# Reshaping a minibinder against a GFA family protein

The target, a GFA family protein from Hyphomicrobiales: MSAPHKVSCHCGHIQLEVTAELSEVFECNCSICSRTGFLHWYVPPEAVRLVTERRKLSTYVWRSVTGGQHFCPICGVAVIRTSTQYSPPVSVNARCIEGIDLAALTIHHFDGKNLIP

The starting design, a 92-residue minibinder: GLRAALKELASAEGASLERIQELLKRFRRELRREVRRARRAGMSPPEFRRALRRLIRPALRDIRRAFPANSPAGFVLDHVELILDVAERELN

Predicted structure:
């Protein structure tokens, strides 16, 4: 049974825990992902426990009407992304996992720029 | 067509990321064709959205059932939804 991963923004204002296996992440080159550096760790929604009160998160809605990219309004770091009126996929920014060794991750590079301009 | 493209995505469990990307590009192309047909036929944006959602909702369930809840199912679902959002905006 694996211990939960602790996930936080830079200043600590936003904190959550994720109970899921961490093995592979996705990097997209589309306009928003290339600017944020978000490394997508897709997890089931039930694997995420928000330690911080939801109201402390700010949300940027770019392409989705019901979801968005959630970030710390104090330090600006994007921590978690929820999606969308058709399905509730969730991705956690692997860069925000406390103690993460990015060099140890399998990172898949996806050409989102040419799919979703 | 569009139904076939969605069926291919739902059957792509175990496929490489390169193959999944090709299937998503195919889905985008087929969806663009459907948008153009709807515009030529004078279909209203709400009417097209309702018809599209009726087709898409079962396909998303099939994709979710065919893949584990994490990667790559989440990746596929996320991108299908983003492609749909772009297409819905093109109607307006």
């Amino acid at each position: 049974m694996s211990a939960p991963h602790k996930v936080s923004c830079h200043c600590g204002h936003i904190q959550l825990e994720v109970t899921a296996e961490l093995s592979e992440v996705f990097e997209c080159n589309c306009s928003i992902c290339s600017r944020t550096g978000f490394l997508h760790w897709y997890v089931p929604p039930e694997a995420v426990r928000l330690v911080t009160e939801r109201r402390k998160l700010s949300t940027y809605v770019w392409r989705s009407v019901t979801g968005g990219q959630h970030f710390c309004p104090i330090c600006g770091v994007a921590v978690i992304r929820t999606s969308t009126q058709y399905s509730p996929p969730v991705s956690v920014n692997a860069r925000c996992i406390e103690g993460i060794d990015l060099a140890a991750l399998t990172i898949h590079h996806f050409d989102g720029k040419n799919l979703i301009p | 067509g569009l139904r076939a493209a969605l069926k291919e995505l739902a059957s792509a469990e175990g496929a490489s990321l390169e193959r999944i990307q090709e299937l998503l590009k195919r889905f985008r192309r087929e969806l663009r064709r459907e948008v153009r047909r709807a515009r030529r036929a004078g279909m209203s944006p709400p009417e097209f959205r309702r018809a599209l959602r009726r087709l898409i909702r079962p396909a998303l369930r099939d994709i979710r059932r065919a893949f584990p809840a994490n990667s790559p199912a989440g990746f596929v679902l996320d991108h299908v939804e983003l492609i749909l959002d772009v297409a819905e905006r093109e109607l307006n």

The site includes the target's strand residues Phe26, Tyr42 and Phe110, its loop residues Arg63 and Tyr86, and Leu115 on a helix. The binder lays helix 4 across this surface, with helix 2 beside target Phe110 and helix 3 beside target Tyr86.

Every structure and binding effect here is computed, not measured. Each trial substitutes binder residues in the working design, the best so far, and is compared with it.

## Trial 1: Leu24Tyr + Leu84Ile

Leu24, on helix 2, rests against target Phe110 and Leu115, and Leu84, on helix 4, against target Tyr86. Predicted gain, loss or no change?

Result: A large loss. The variant has no reliable placement on the target. Tyrosine may crowd its spot, or isoleucine's early branch may suit the helix poorly.

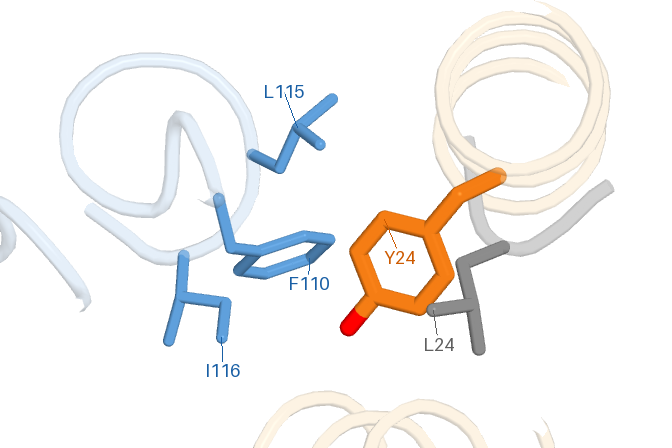
Leu24Tyr by target Phe110, Leu115 and Ile116, with the old side chain gray, the new orange and the target's residues blue. These views use one predicted model apiece and draw its polar contacts as dashes; the text follows the consensus of the predictions, so the two can differ.

## Trial 2: Phe75Thr + Asp78Ser

On helix 4, Phe75 nestles among target Phe26, Tyr42 and Phe110, while Asp78 hydrogen-bonds to target Tyr42 and forms a salt bridge with target Arg81. Does this pair improve predicted binding?

Result: No, it makes it worse. Thr75 reaches only the tyrosine, and Ser78 makes no lasting contact. Both are probably too short.

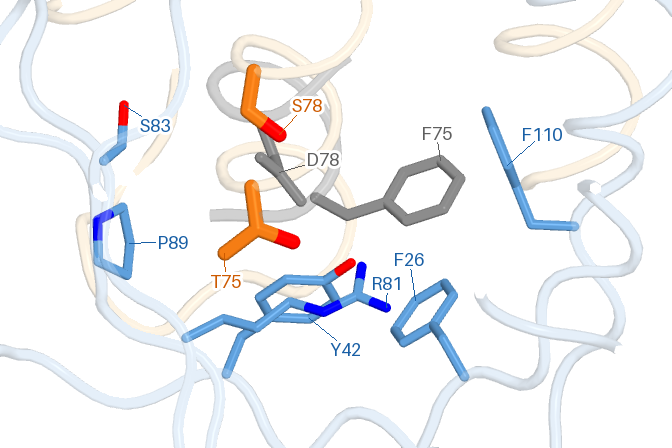
Phe75Thr + Asp78Ser by target Phe26, Tyr42, Arg81 and Phe110.

## Trial 3: Gln21Leu + Ile83Ser + Val86Thr

Gln21, on helix 2, touches target Phe110. On helix 4, Ile83 meets target Leu115 and Val86 meets target Arg63. Do these substitutions compromise modelled recognition?

Result: Yes, recognition suffers. The binder's position becomes uncertain, perhaps because hydroxyl groups replace nonpolar surface on helix 4.

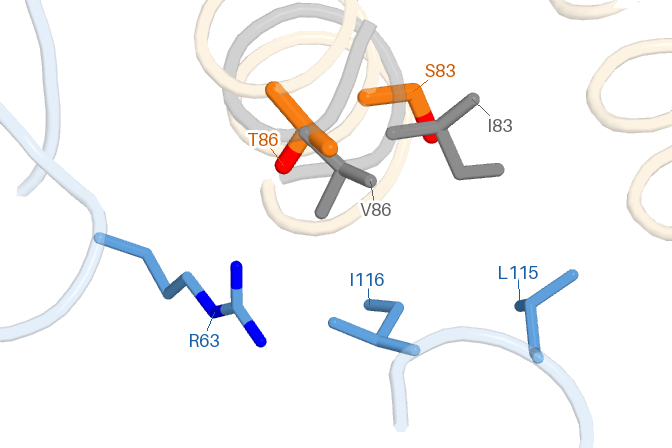
Val86Thr + Ile83Ser, overlaid on the earlier pose, by target Arg63, Leu115 and Ile116.

## Trial 4: Asp78Trp + Glu88Lys

Asp78 bonds to target Tyr42 and Arg81, and Glu88, further along helix 4, hydrogen-bonds to target Tyr86. Computed gain, loss or no change?

Result: A gain, and this becomes the working design. Trp78 spreads over target Tyr42, Arg81, Thr82, Ser83 and Pro89, while Lys88 hydrogen-bonds to target Gln85 and Tyr86. The broad ring plausibly buries enough surface to outweigh the lost salt bridge, though lysine may contribute.

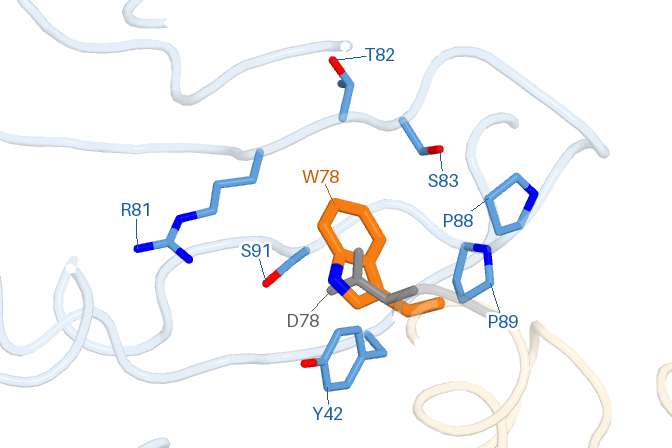
Asp78Trp by target Tyr42, Arg81, Thr82, Ser83 and Pro89.

## Trial 5: Phe75Ile + Trp78His

Phe75 sits in the target's aromatic cluster, and Trp78 covers the patch around target Tyr42 and Arg81. Does this pair improve expected binding?

Result: No, it makes it much worse. Ile75 keeps all three aromatic partners, but His78 only grazes target Tyr42 and Thr66. Lost coverage at 78 is a likely cause, although isoleucine may also fit less well.

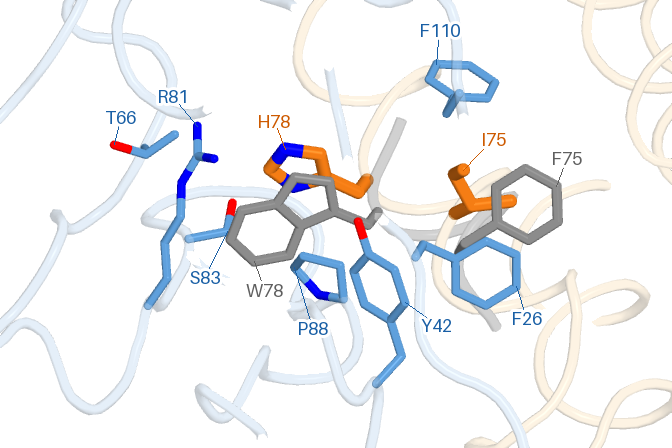
Trp78His + Phe75Ile by target Phe26, Tyr42, Thr66 and Phe110.

## Trial 6: Leu24Ala + Asp85Ser

Leu24 now leans on target Phe110, and Asp85, on helix 4, hydrogen-bonds to target Thr66. Does this pair compromise predicted recognition?

Result: Yes, severely. No dependable binding arrangement emerges. Both replacements are shorter and may fail to reach their partners.

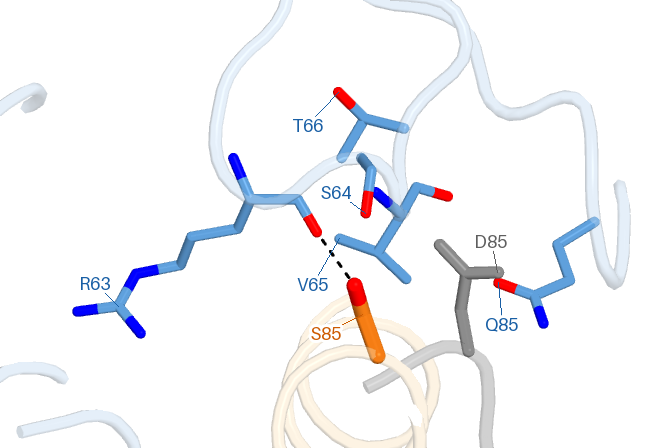
Asp85Ser by target Ser64, Thr66 and Gln85.

## Trial 7: Gln21Glu + Leu82Arg + Lys88Glu

Gln21 touches target Phe110 and hydrogen-bonds to the backbone of target Asp111. On helix 4, Leu82 contacts target Ile116, and Lys88 bonds to target Gln85 and Tyr86. Modelled gain, loss or no change?

Result: A gain, and all three are carried forward. Glu21 keeps the same contacts, and the restored Glu88 only brushes its neighbors. Arg82 retains target Ile116, adds target Val65 and hydrogen-bonds to target Ser64. It is the likeliest contributor, with a long stem for packing and a polar tip for the loop.

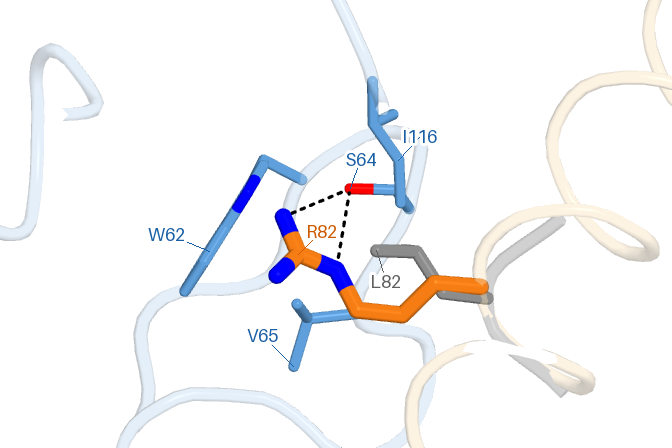
Leu82Arg by target Ser64, Val65 and Ile116.

## Trial 8: Gly74Met + Leu77Trp

On helix 4, Gly74 hardly reaches target Tyr42 and Pro89, while Leu77 rests on that proline. Does this pair improve computed binding?

Result: No, it makes it worse. Met74 contacts target Tyr42, Val43, Pro44 and Pro89, and Trp77 spans target Pro88 and Pro89. Binder Arg82, however, loses a hydrogen bond to target Ser64 and gains one to target Ser83. The added bulk may displace a good fit.

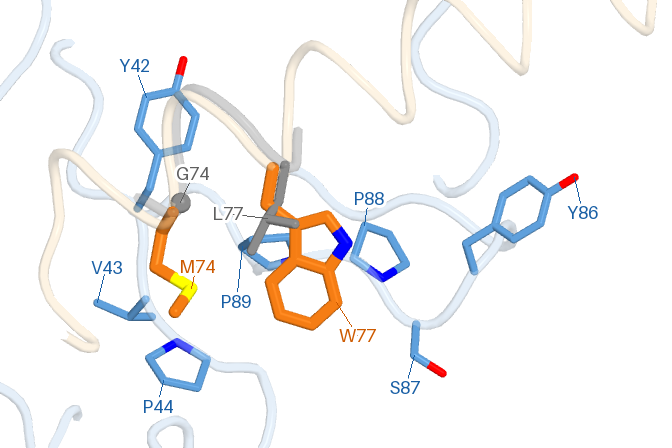
Gly74Met + Leu77Trp by target Tyr42, Pro44, Pro88 and Pro89.

## Trial 9: Ile56Arg + Trp78Asp + Val86Gln

Ile56, on helix 3, lies against target Tyr86. Trp78 covers its broad patch, now including target Val65, and Val86 touches target Arg63. Do these substitutions compromise expected recognition?

Result: Yes, badly. Arg56 hydrogen-bonds to the tyrosine, and Asp78 bonds to target Tyr42 and Arg63, but Gln86 makes only glancing contacts. The new polar bonds seemingly cannot repay the lost packing.

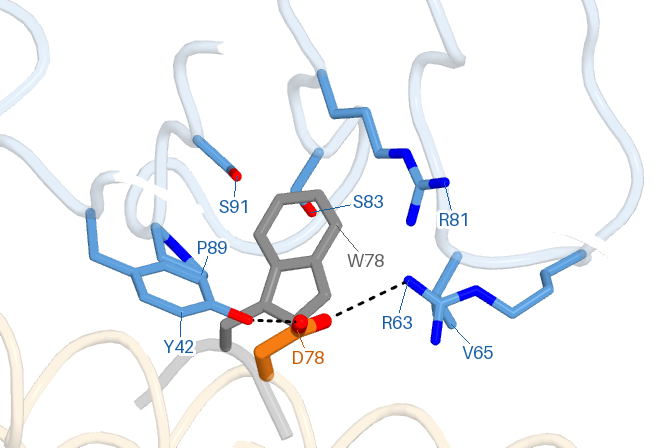
Trp78Asp by target Tyr42, Arg63, Val65 and Arg81.

## Trial 10: Arg64Ser + Leu84Arg

Arg64, on helix 3, hydrogen-bonds to the backbone of target Tyr86, and Leu84 presses against the same residue. Predicted gain, loss or no change?

Result: A large loss. The complex cannot be modelled with confidence. Serine is probably too short for the backbone bond, and arginine may put charge where nonpolar packing is needed.

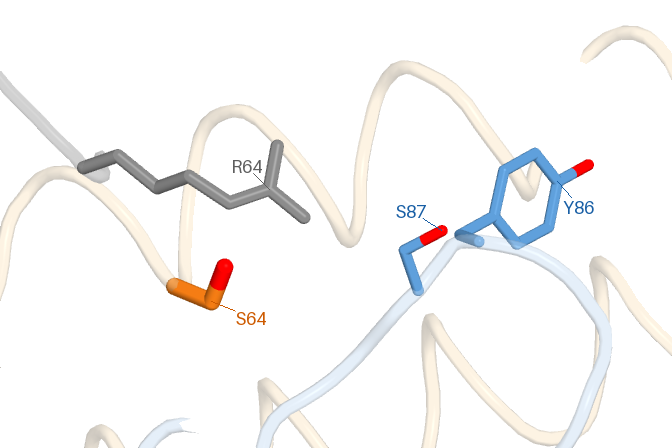
Arg64Ser, overlaid on the earlier pose, by target Tyr86 and Ser87.

## Trial 11: Arg28Leu + His79Thr

Arg28, on helix 2, hydrogen-bonds to the backbone of target Asn114 and Leu115. His79, on helix 4, sits against target Phe110 and Leu115. Does this pair improve modelled binding?

Result: No, it makes it much worse. Leu28 touches target Leu115, but its side chain cannot hydrogen-bond, and Thr79 scarcely reaches either partner. This edge of the interface probably loosens.

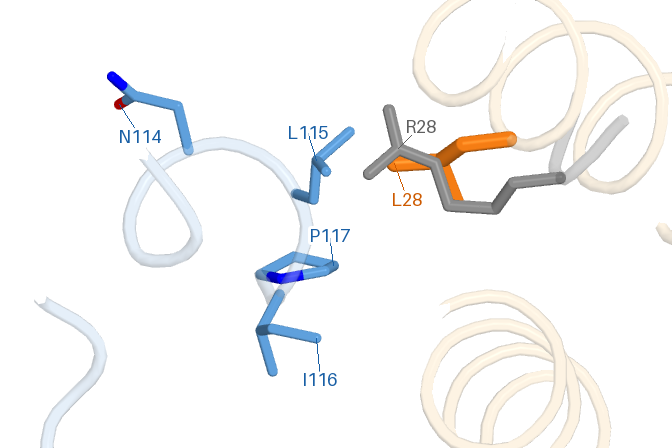
Arg28Leu by target Asn114, Leu115 and Ile116.

## Trial 12: Glu81Val + Glu90Asp

On helix 4, Glu81 hydrogen-bonds to target Ser83 and the backbone of target Gln85, and touches target Tyr86 and Pro88. Glu90 just skims target Arg63. Does this pair compromise computed recognition?

Result: No, recognition improves, and both join the working design. Val81 keeps the tyrosine and proline contacts, and Asp90 forms a salt bridge with the arginine. Valine may spare the cost of burying a charge, while the shorter acid appears better placed.

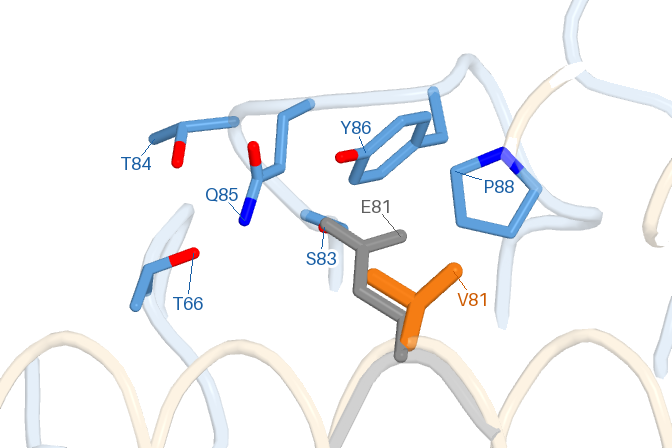
Glu81Val by target Ser83, Gln85, Tyr86 and Pro88.

## Trial 13: Ser71Thr + Asp85Asn

Ser71, on helix 4, touches target Glu24 and Phe26, and Asp85 hydrogen-bonds to target Thr66 and Gln85. Expected gain, loss or no change?

Result: Essentially no change, so the working design stands. Thr71 keeps both contacts. Asn85 still bonds to the glutamine and trades its threonine bond for one to the backbone of target Ser64, which binder Arg82 loses. The exchanges seem to balance.

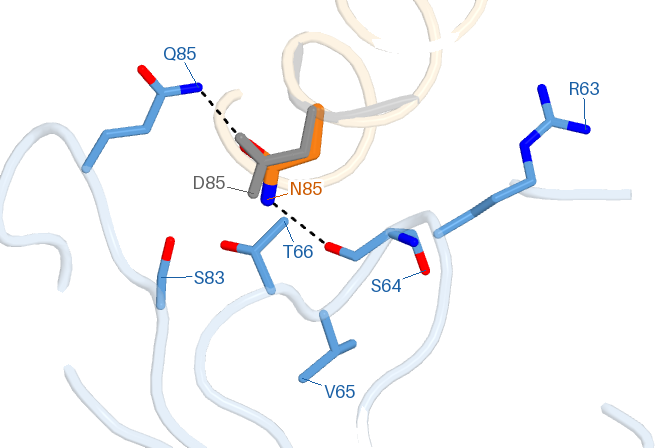
Asp85Asn by target Ser64, Thr66 and Gln85.

## Trial 14: Arg64Glu + Phe75Leu

Arg64 now bonds to the backbone of target Tyr86 and Ser87, and Phe75 occupies the aromatic cluster. Does this pair improve predicted binding?

Result: No, it makes it far worse. The binder finds no convincing position. Glutamate cannot donate hydrogen bonds as arginine does, and leucine may underfill the cluster.

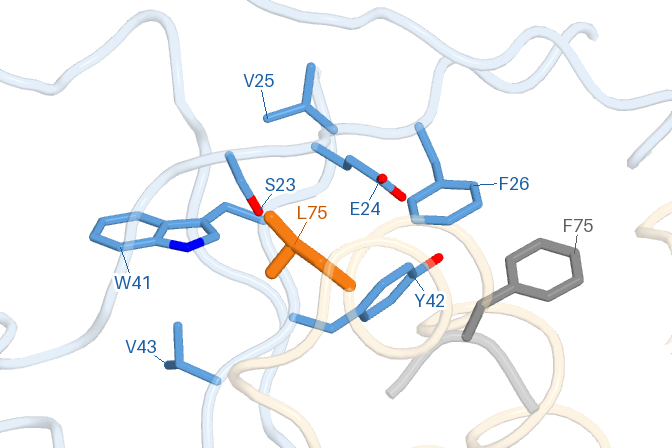
Phe75Leu, overlaid on the earlier pose, by target Phe26 and Tyr42.

## Trial 15: Ile56Glu + Ser71His + Arg82Glu

Ile56 contacts target Tyr86, Ser71 contacts target Glu24 and Phe26, and Arg82 engages target Ser64, Val65 and Ile116. Do these substitutions compromise modelled recognition?

Result: Yes, greatly. Glu56 stays against the tyrosine, and His71 loses the phenylalanine. Glu82 forms a salt bridge with target Arg63 but gives up the serine and valine. Weaker hold on that loop and charge beside the tyrosine may both hurt.

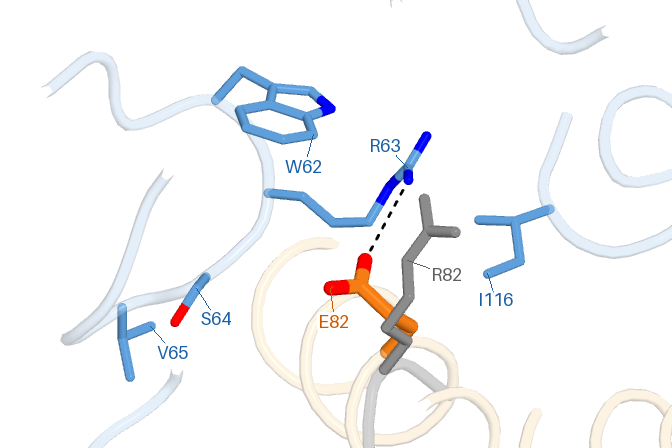
Arg82Glu by target Arg63, Ser64, Val65 and Ile116.

## Trial 16: Leu17Glu + Ile83Asn + Asp85Ala

Leu17, on helix 2, lies against target His108 and Phe110. Ile83 meets target Ile116, and Asp85 bonds to target Thr66 and Gln85. Computed gain, loss or no change?

Result: A large loss. The placement is too uncertain to read contacts from. Two nonpolar contacts turn polar and a hydrogen-bonding group disappears, any of which could be responsible.

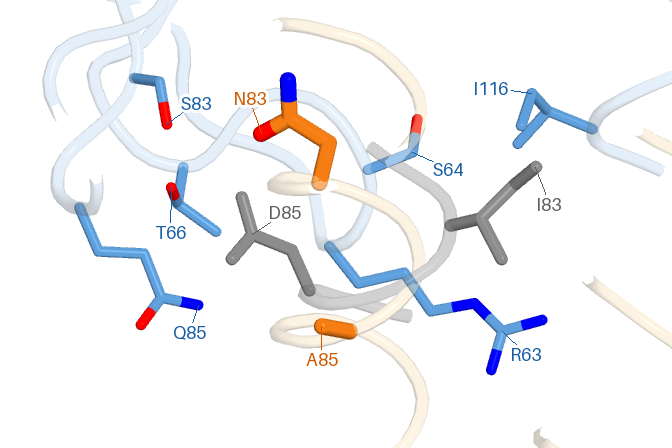
Asp85Ala + Ile83Asn, overlaid on the earlier pose, by target Thr66, Gln85 and Ile116.

## Trial 17: Phe75Leu + Val86Ala

Phe75 contacts target Phe26, Tyr42 and Phe110, and Val86 contacts target Arg63 and Ser64. Does this pair improve expected binding?

Result: No, it makes it much worse. Leu75 keeps all three partners, while Ala86 only just reaches the arginine. Both may fit more loosely, but the contacts do not fully explain so large a drop.

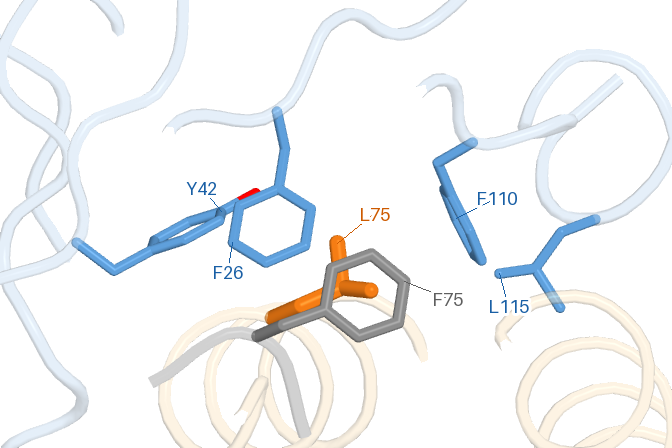
Phe75Leu by target Phe26, Tyr42 and Phe110.

## The final design

The best design comes from trial 12: GLRAALKELASAEGASLERIEELLKRFRRELRREVRRARRAGMSPPEFRRALRRLIRPALRDIRRAFPANSPAGFVLWHVVRILDVAERDLN

It carries Gln21Glu + Asp78Trp + Glu81Val + Leu82Arg + Glu90Asp. Its interface is modelled with confidence, and its predicted binding is far better than the starting design's.

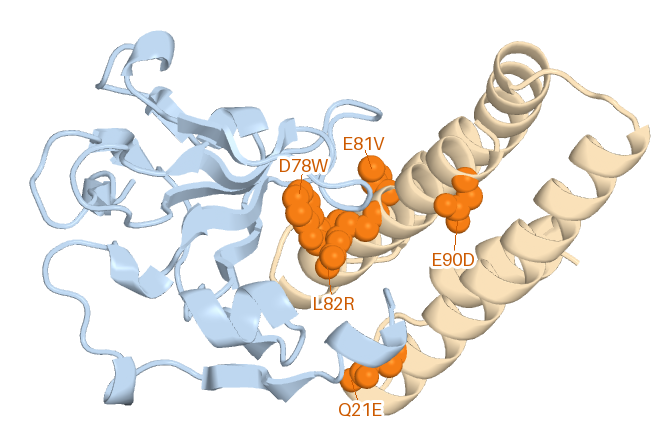
The final complex, with the target pale blue, the binder pale orange and side chains that differ from the start as orange spheres.

## What this target wants

Every trial combines substitutions, so preferences at single positions are inferences.

The predictions favor large aromatics in the middle of helix 4: Phe75 among target Phe26, Tyr42 and Phe110, and Trp78 across target Tyr42 and Arg81. Around target Tyr86, they favor nonpolar Ile56, Val81 and Leu84, with Arg64 bonding to the loop's backbone.

Along the target's Arg63 to Thr66 loop, they favor Arg82 for reach and hydrogen bonding, aspartate or asparagine at 85, Val86 for packing and Asp90 for a salt bridge. On the target's His108 to Ile116 flank, they favor keeping Leu17, Leu24, His79 and Ile83, with Arg28 as a backbone hydrogen-bond donor.

The predictions discourage shrinking the aromatics, replacing the backbone-binding arginines, making the nonpolar contacts at 17, 56, 83, 84 or 86 polar, and adding bulk at 74 and 77 together.